A surface rich in lysine and arginine poses a double problem for a binder, which must accommodate the positive charges and also cover the nonpolar patches between them. The site studied here was of that kind, a mostly helical face of a rhodanese-related sulfurtransferase from Paenibacillus. All structures and changes in binding came from a computational model assessing predicted interfaces, and none was measured.

Target sequence: MFTSVLIGLLVAVRQLWPLSNLQYVSGQEFKKLQIEFLDYKVVDIRDSSQFSSEPTNGTINISLGRLPYVWQKHITPGEHIFILSQGKFKTKKAARILLKRGFRNLYVIKS

Starting design, a three-helix minibinder of 68 residues: SEEEELEEANFEESMELKDEIIPIAYDNPELMEEALRLNDEAWRKAKNEEEELEATKKILEIVKEKAQ

Modelled complex:
Amino acid sequence: MFTSVLIGLLVAVRQLWPLSNLQYVSGQEFKKLQIEFLDYKVVDIRDSSQFSSEPTNGTINISLGRLPYVWQKHITPGEHIFILSQGKFKTKKAARILLKRGFRNLYVIKS
Amino acid sequence: SEEEELEEANFEESMELKDEIIPIAYDNPELMEEALRLNDEAWRKAKNEEEELEATKKILEIVKEKAQ
């Protein structure tokens, strides 16, 4: 039983990652899942300039730096949220931001 | 590793500071937009979580000062 909230959270996330509602899916798996979900969103965490030059159909662009400030305008913790992978570092950070906000159904679409 | 643990701690502290920034800037759209712009800049420039945390500390001080 964890007795320190901060230390316990870091250990649990590291050791129980598959049980934290974060799931990595391929593009093919995503297409199958989107048929099953009534309420899902796909978040593209690139800068707005990168998004504008190479847009991704059917996604919401929220840059990683704006995500902790503006997520409430775009997404709700009860939804299924798919993050387009932007490499391990940025994708992990986006996931941790949303996990901290109470999102339970997080997926990463592998590139 | 010890480096990864420090990075995670810096990330957590930075998120706590962002939770302090939001209510200060919430009712002031110009101040909120400035905070967002500064945070986007910090994300582009920071090489690690420590530098991102330091930038967030500066943003907090700026919003506190301008909210007076």
């Amino acid at each position: 039983m964890f007795t320190s909230v901060l230390i316990g959270l870091l250990v649990a996330v590291r050791q129980l990652w598959p049980l934290s509602n974060l799931q990595y899916v391929s593009g093919q798996e995503f297409k199958k899942l989107q048929i099953e979900f009534l309420d899902y969103k796909v978040v593209d965490i690139r800068d707005s300039s990168q998004f504008s030059s190479e847009p991704t159909n059917g996604t919401i662009n929220i840059s990683l730096g704006r995500l902790p400030y503006v997520w409430q305008k775009h997404i709700t913790p009860g939804e299924h949220i798919f993050i387009l992978s932007q490499g391990k570092f940025k994708t992990k950070k986006a996931a941790r931001i949303l996990l901290k906000r109470g999102f339970r159904n997080l997926y990463v679409i592998k590139s | 590793s010890e480096e990864e643990e420090l990075e995670e701690a810096n990330f957590e502290e930075s998120m706590e500071l962002k939770d302090e920034i939001i209510p200060i800037a919430y009712d002031n759209p110009e101040l909120m937009e400035e905070a967002l712009r500064l945070n986007d800049e910090a994300w582009r420039k920071a090489k690690n979580e420590e530098e991102e945390l330091e930038a967030t500390k500066k943003i907090l001080e700026i919003v506190k000062e301008k909210a007076q």

Each mutant was made from the best design so far, called the parent, and compared with it. Edited residues always belong to the binder.

The first mutant was Glu12→Arg/Asp40→Glu/Glu49→Arg. On the target, Glu12 had paired with Lys100, Asp40 with Ser63 and Arg66, and Glu49 with Lys93. The binder was predicted to be far looser than the parent. No reliable pose emerged. Reversing charges opposite lysines probably brought repulsion, though no edit was isolated.

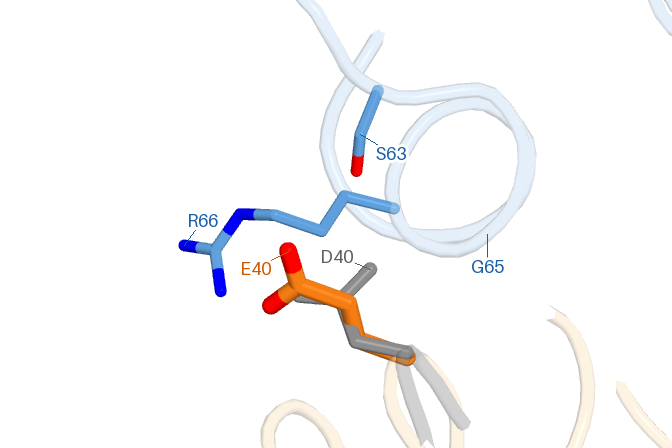
Asp40→Glu laid onto the parent's pose near target Ser63, Gly65 and Arg66, with the old side chain gray, the new one orange and target residues blue. Here and below, any dashes link polar atoms that lie close in one sampled model; only those that persist from model to model count as bonds in the text.

Ile22→Glu changed a first-helix residue that lay against target Tyr69. The modelled interface was about as stable as before, and the parent stayed. Glutamate still touched Tyr69, while binder Met15 lost target Pro68. The contact apparently did not require a wholly nonpolar side chain.

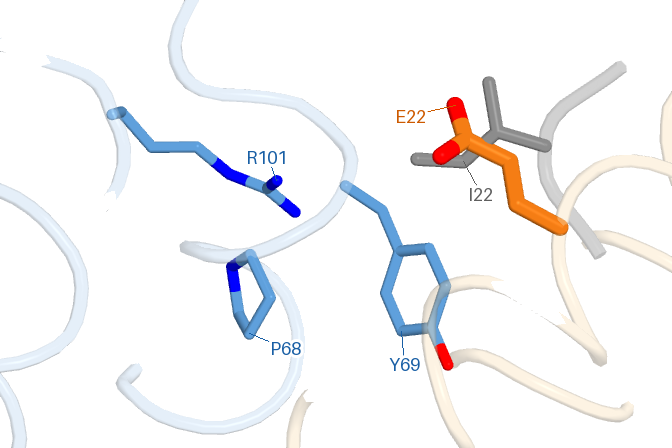
Ile22→Glu with target Pro68, Tyr69 and Arg101.

In Lys18→Met/Asn39→Tyr/Glu49→Ser, the lysine had rested on target Pro68 and Tyr69, the asparagine had touched Tyr69 and hydrogen-bonded to the Gly65 backbone, and the glutamate had paired with Lys93. The prediction flagged a large affinity loss. The binder could not be placed confidently, perhaps because polar anchors had been removed.

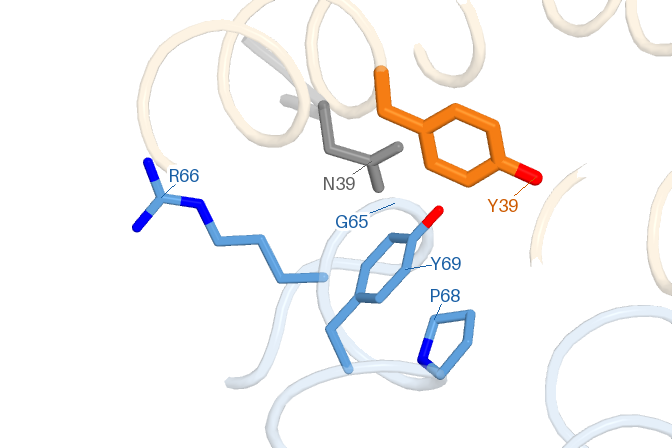
Asn39→Tyr with target Gly65, Arg66, Pro68 and Tyr69.

Asp19→Tyr replaced the salt-bridge partner of target Arg101. Computed binding strength seemed lower than the parent's. The pose became uncertain, suggesting that a bulky neutral ring was a poor substitute for a carboxylate beside arginine.

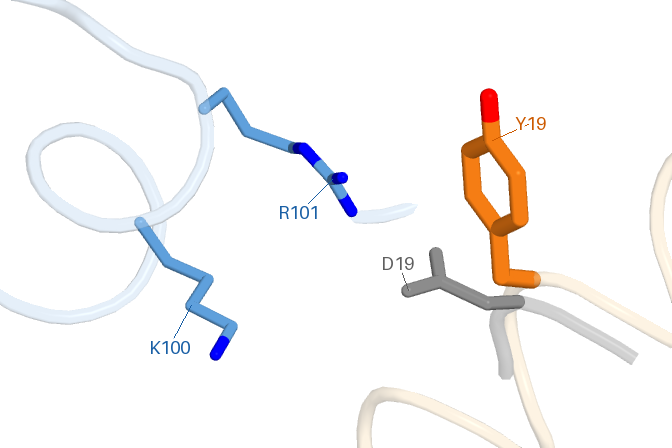
Asp19→Tyr with target Lys100 and Arg101.

Next came Glu4→Leu/Glu12→Pro/Glu49→Asp. Glu4 had no steady partner, whereas Glu12 and Glu49 bridged to target Lys100 and Lys93. Much looser binding was predicted. No dependable complex was found. Proline may have disturbed the first helix, and the shorter aspartate may have fallen short of Lys93.

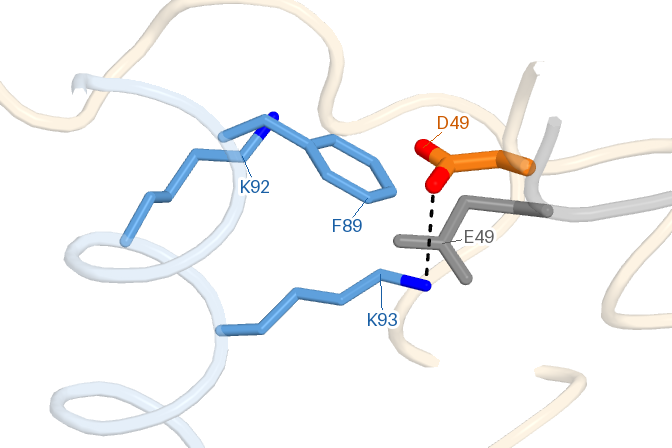
Glu49→Asp with target Phe89, Lys92 and Lys93.

Lys18→Ala shortened the side chain lying across target Pro68 and Tyr69. The modelled interface was far more stable, and this mutant became the parent. Alanine retained only the Tyr69 contact, so added contact at this position did not explain the gain. Removing a positive charge near target Arg101 may have helped, as may sparing a flexible chain the cost of being held still.

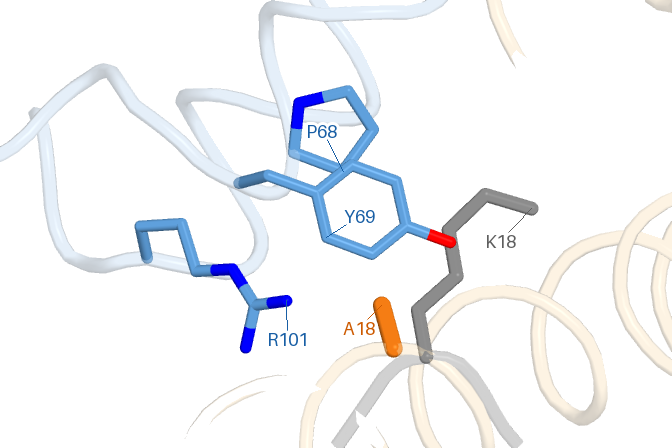
Lys18→Ala with target Pro68, Tyr69 and Arg101.

On the new parent, Ile22→Val trimmed another neighbor of target Tyr69. The prediction flagged essentially no affinity change, and the edit was not kept. Valine preserved the contact, and binder Met15 gained a backbone hydrogen bond with target Arg101. As with glutamate, position 22 appeared tolerant.

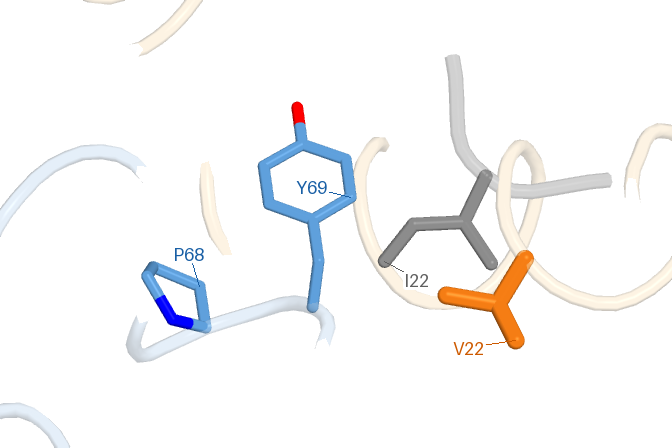
Ile22→Val with target Pro68 and Tyr69.

Ile22→Trp/Arg44→Asn/Glu52→Gln altered that same Tyr69 contact, along with salt bridges from Arg44 to target Asp47 and from Glu52 to target Lys93. Predicted binding strength was far below the parent's. Tryptophan still met Tyr69, asparagine only grazed Asp47 and its surroundings, and glutamine held Lys93 through a hydrogen bond. Binder Asp40 gained a hydrogen bond to the target's Gly65 backbone, but binder Ile21 and Trp43 lost Tyr69 and Leu64, respectively. Both the missing charge pairs and the added bulk could have contributed.

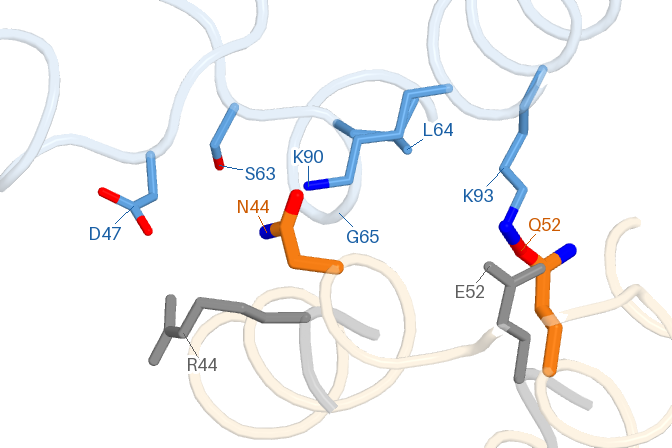
Arg44→Asn and Glu52→Gln with target Asp47, Ser63, Leu64, Gly65, Lys90 and Lys93.

Asp19→Pro/Ile21→Leu/Glu52→Arg replaced residues that met target Arg101, Tyr69 and Lys93, respectively. The binder was expected to be far looser. Its placement was unresolved. A proline within a helix and an arginine facing lysine were both plausible causes.

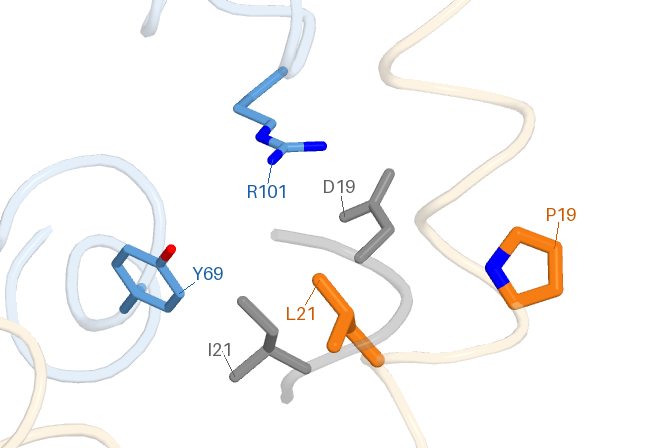
Ile21→Leu and Asp19→Pro laid onto the parent's pose near target Tyr69 and Arg101.

Met15→Asp put an acid where methionine had lain against target Pro68, Ile97 and Lys100. The computed interface was far less stable. Yet aspartate formed salt bridges with Lys100 and Arg101, and binder Asp19 also reached Lys100, although binder Glu49 lost target Arg96. The new pairs apparently could not repay the loss of nonpolar contact and the cost of stripping water from a carboxylate.

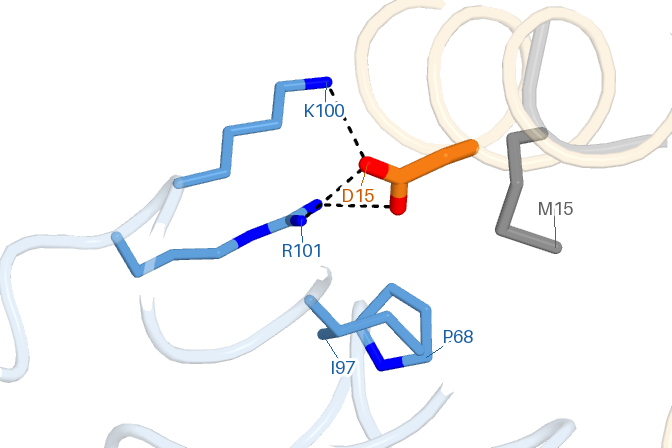
Met15→Asp with target Pro68, Ile97, Lys100 and Arg101.

In Glu8→Trp/Ala18→Ser/Ile22→Phe, the glutamate had paired with target Arg96 and the other two had touched Tyr69. The model flagged a large affinity loss. Tryptophan settled against target Phe89, Lys92 and Arg96, serine kept Tyr69, and phenylalanine merely brushed Tyr69 and Gln72. Binder Glu12 picked up Arg96, while binder Glu33 and Glu49 lost their bridges to Arg66 and Arg96. The extra aromatic surface seemingly did not offset these changes.

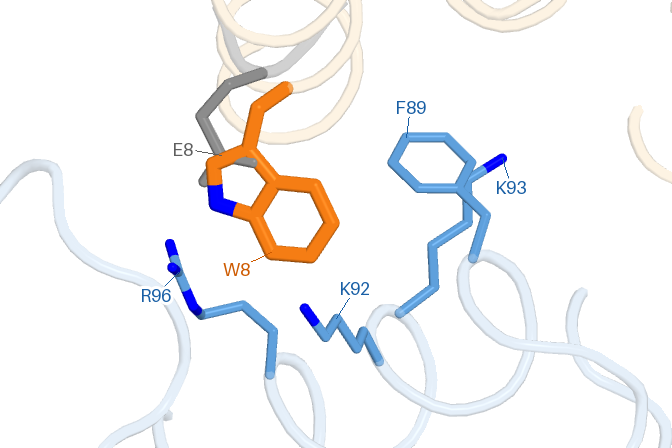
Glu8→Trp, with the old binder laid onto the new pose, near target Phe89, Lys92, Lys93 and Arg96.

Arg44→Ala/Glu50→Arg/Glu52→Lys changed the partners of target Asp47 and Lys93, plus Glu50, which had no lasting contact. Modelled binding seemed much weaker than the parent's. No trustworthy arrangement was obtained, possibly because the third helix now presented more positive charge to a basic surface.

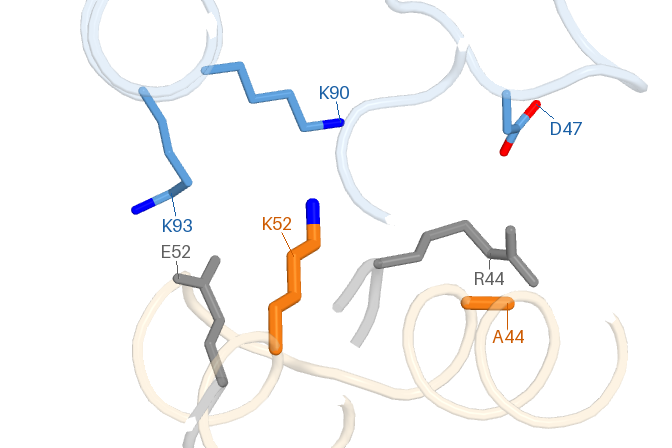
Glu52→Lys and Arg44→Ala laid onto the parent's pose near target Asp47, Lys90 and Lys93.

Phe11→Ile/Glu12→Gln/Glu33→Thr followed. The phenyl ring had covered target Arg96 and Ile97, and the glutamates had paired with Lys100 and Arg66. The binder was predicted to be much looser. The model settled on no clear pose, and the lost ring could not be separated from the lost charges as a cause.

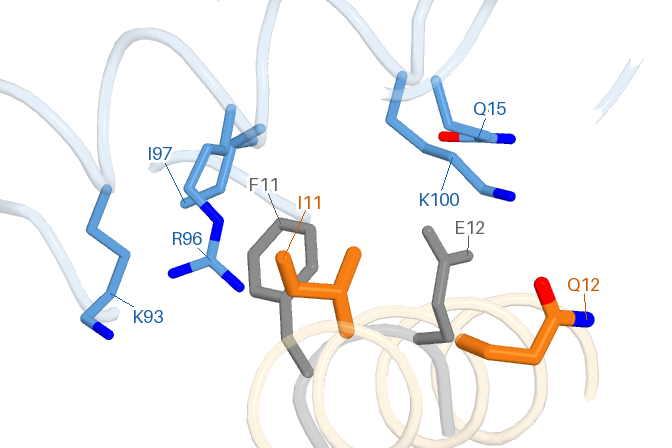
Phe11→Ile and Glu12→Gln laid onto the parent's pose near target Gln15, Lys93, Arg96, Ile97 and Lys100.

Glu49→Leu exchanged an acid that bridged target Lys93 and Arg96 for a hydrocarbon of similar size. The predicted interface was far less stable. The binding mode was left uncertain. This lone edit suggested that the carboxylate mattered, in keeping with the earlier combinations carrying arginine or serine here. The one carrying aspartate hinted that reach might matter too.

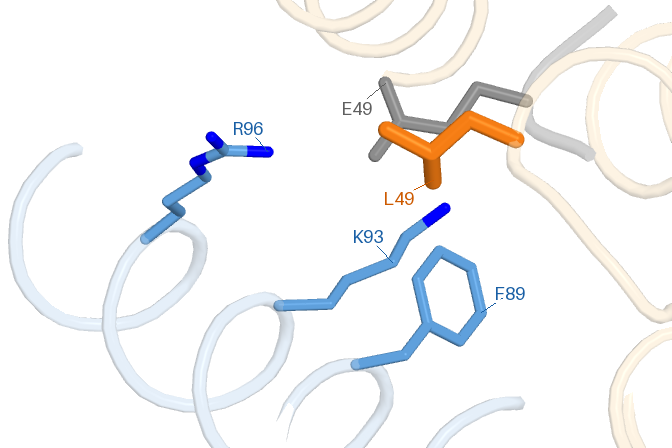
Glu49→Leu with target Phe89, Lys93 and Arg96.

Asn39→Phe replaced the second-helix amide that hydrogen-bonded to the target's Gly65 backbone beside Tyr69. A large affinity loss was flagged in the prediction. As in the mutant containing tyrosine here, no convincing pose resulted. An aromatic ring probably crowded this spot and could not reproduce the amide's hydrogen bond.

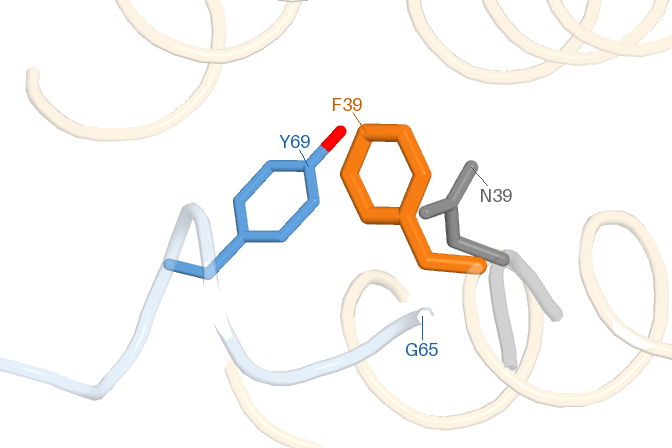
Asn39→Phe laid onto the parent's pose near target Gly65 and Tyr69.

In Phe11→Leu/Glu33→Asp/Asp40→Leu, Phe11 had touched target Arg96 and Ile97, Glu33 had paired with Arg66, and Asp40 had lain against Arg66 while hydrogen-bonding to Ser63. Computed binding strength was far lower than the parent's. The complex was poorly defined. A smaller nonpolar group, a shorter acid or the missing hydrogen bond could each have been responsible.

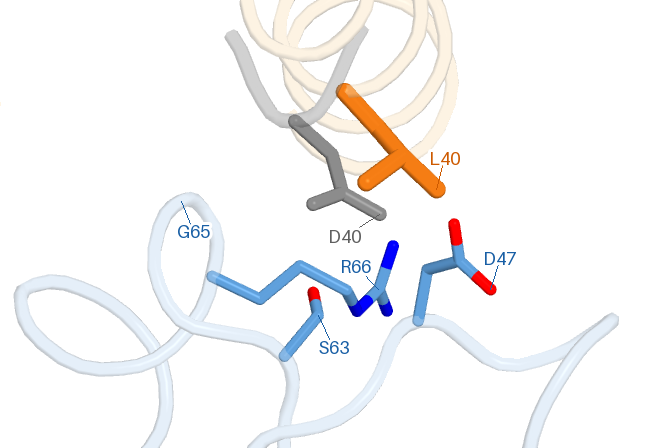
Asp40→Leu laid onto the parent's pose near target Asp47, Ser63, Gly65 and Arg66.

In Asn10→Ala/Met15→Leu/Ala18→Leu, Asn10 had no steady partner, Met15 had met target Pro68, Ile97 and Lys100, and Ala18 had met Tyr69. The binder was predicted to be far tighter, and this mutant became the parent. Ala10 made no lasting contact, Leu15 retained Lys100, and Leu18 covered both Pro68 and Tyr69. Binder Glu8 gained a salt bridge with target Lys92, plus a backbone hydrogen bond and close contact with Arg96. Binder Ile21, Glu33 and Glu49 lost Tyr69, Arg66 and Arg96, respectively. Leu18 plausibly restored the reach of the original lysine without its charge, and alanine may have steadied the helix, but no edit could be credited individually.

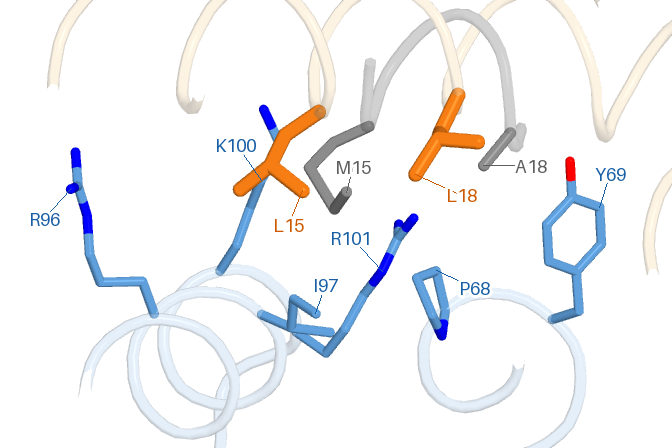
Met15→Leu and Ala18→Leu with target Pro68, Tyr69, Arg96, Ile97, Lys100 and Arg101.

That mutant was the best overall. It differed from the start by Asn10→Ala/Met15→Leu/Lys18→Leu, had a confidently modelled interface and was predicted to bind far better.

Final design: SEEEELEEAAFEESLELLDEIIPIAYDNPELMEEALRLNDEAWRKAKNEEEELEATKKILEIVKEKAQ

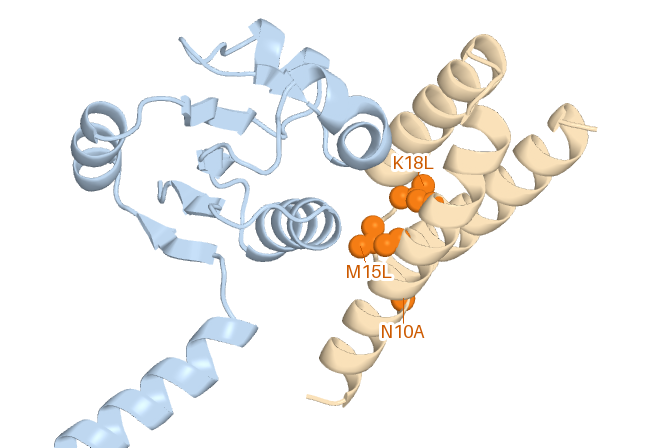
The final complex, with the target pale blue, the binder pale orange and side chains that differ from the start as orange spheres.

For this target, the predictions favored nonpolar contacts bordered by acids. Binder Leu18, Ile22, Met32, Ala35 and Leu36 surrounded target Tyr69, while Phe11 covered Lys93, Arg96 and Ile97, Leu15 met Lys100, and Trp43 covered Leu64 and Gly65. Positions 15 and 18 fared best with uncharged aliphatic side chains, whereas position 22 also accepted valine or glutamate. Binder Asn39 and Asp40 supplied compact hydrogen-bonding groups for the target's Gly65 backbone and Ser63, with Arg44 beside Asp47. Among the binder's acids, Glu8 faced target Lys92, Glu12 faced Arg96, Asp19 faced Lys100 and Arg101, and Glu49 and Glu52 faced Lys93.

Single edits gave the clearest warnings, against aspartate at 15, lysine at 18, an aromatic ring at 39, and trading the acids at 19 or 49 for bulky neutral residues. Combined edits argued less directly against helix prolines, large rings at 22 and positive charges facing the target's lysines.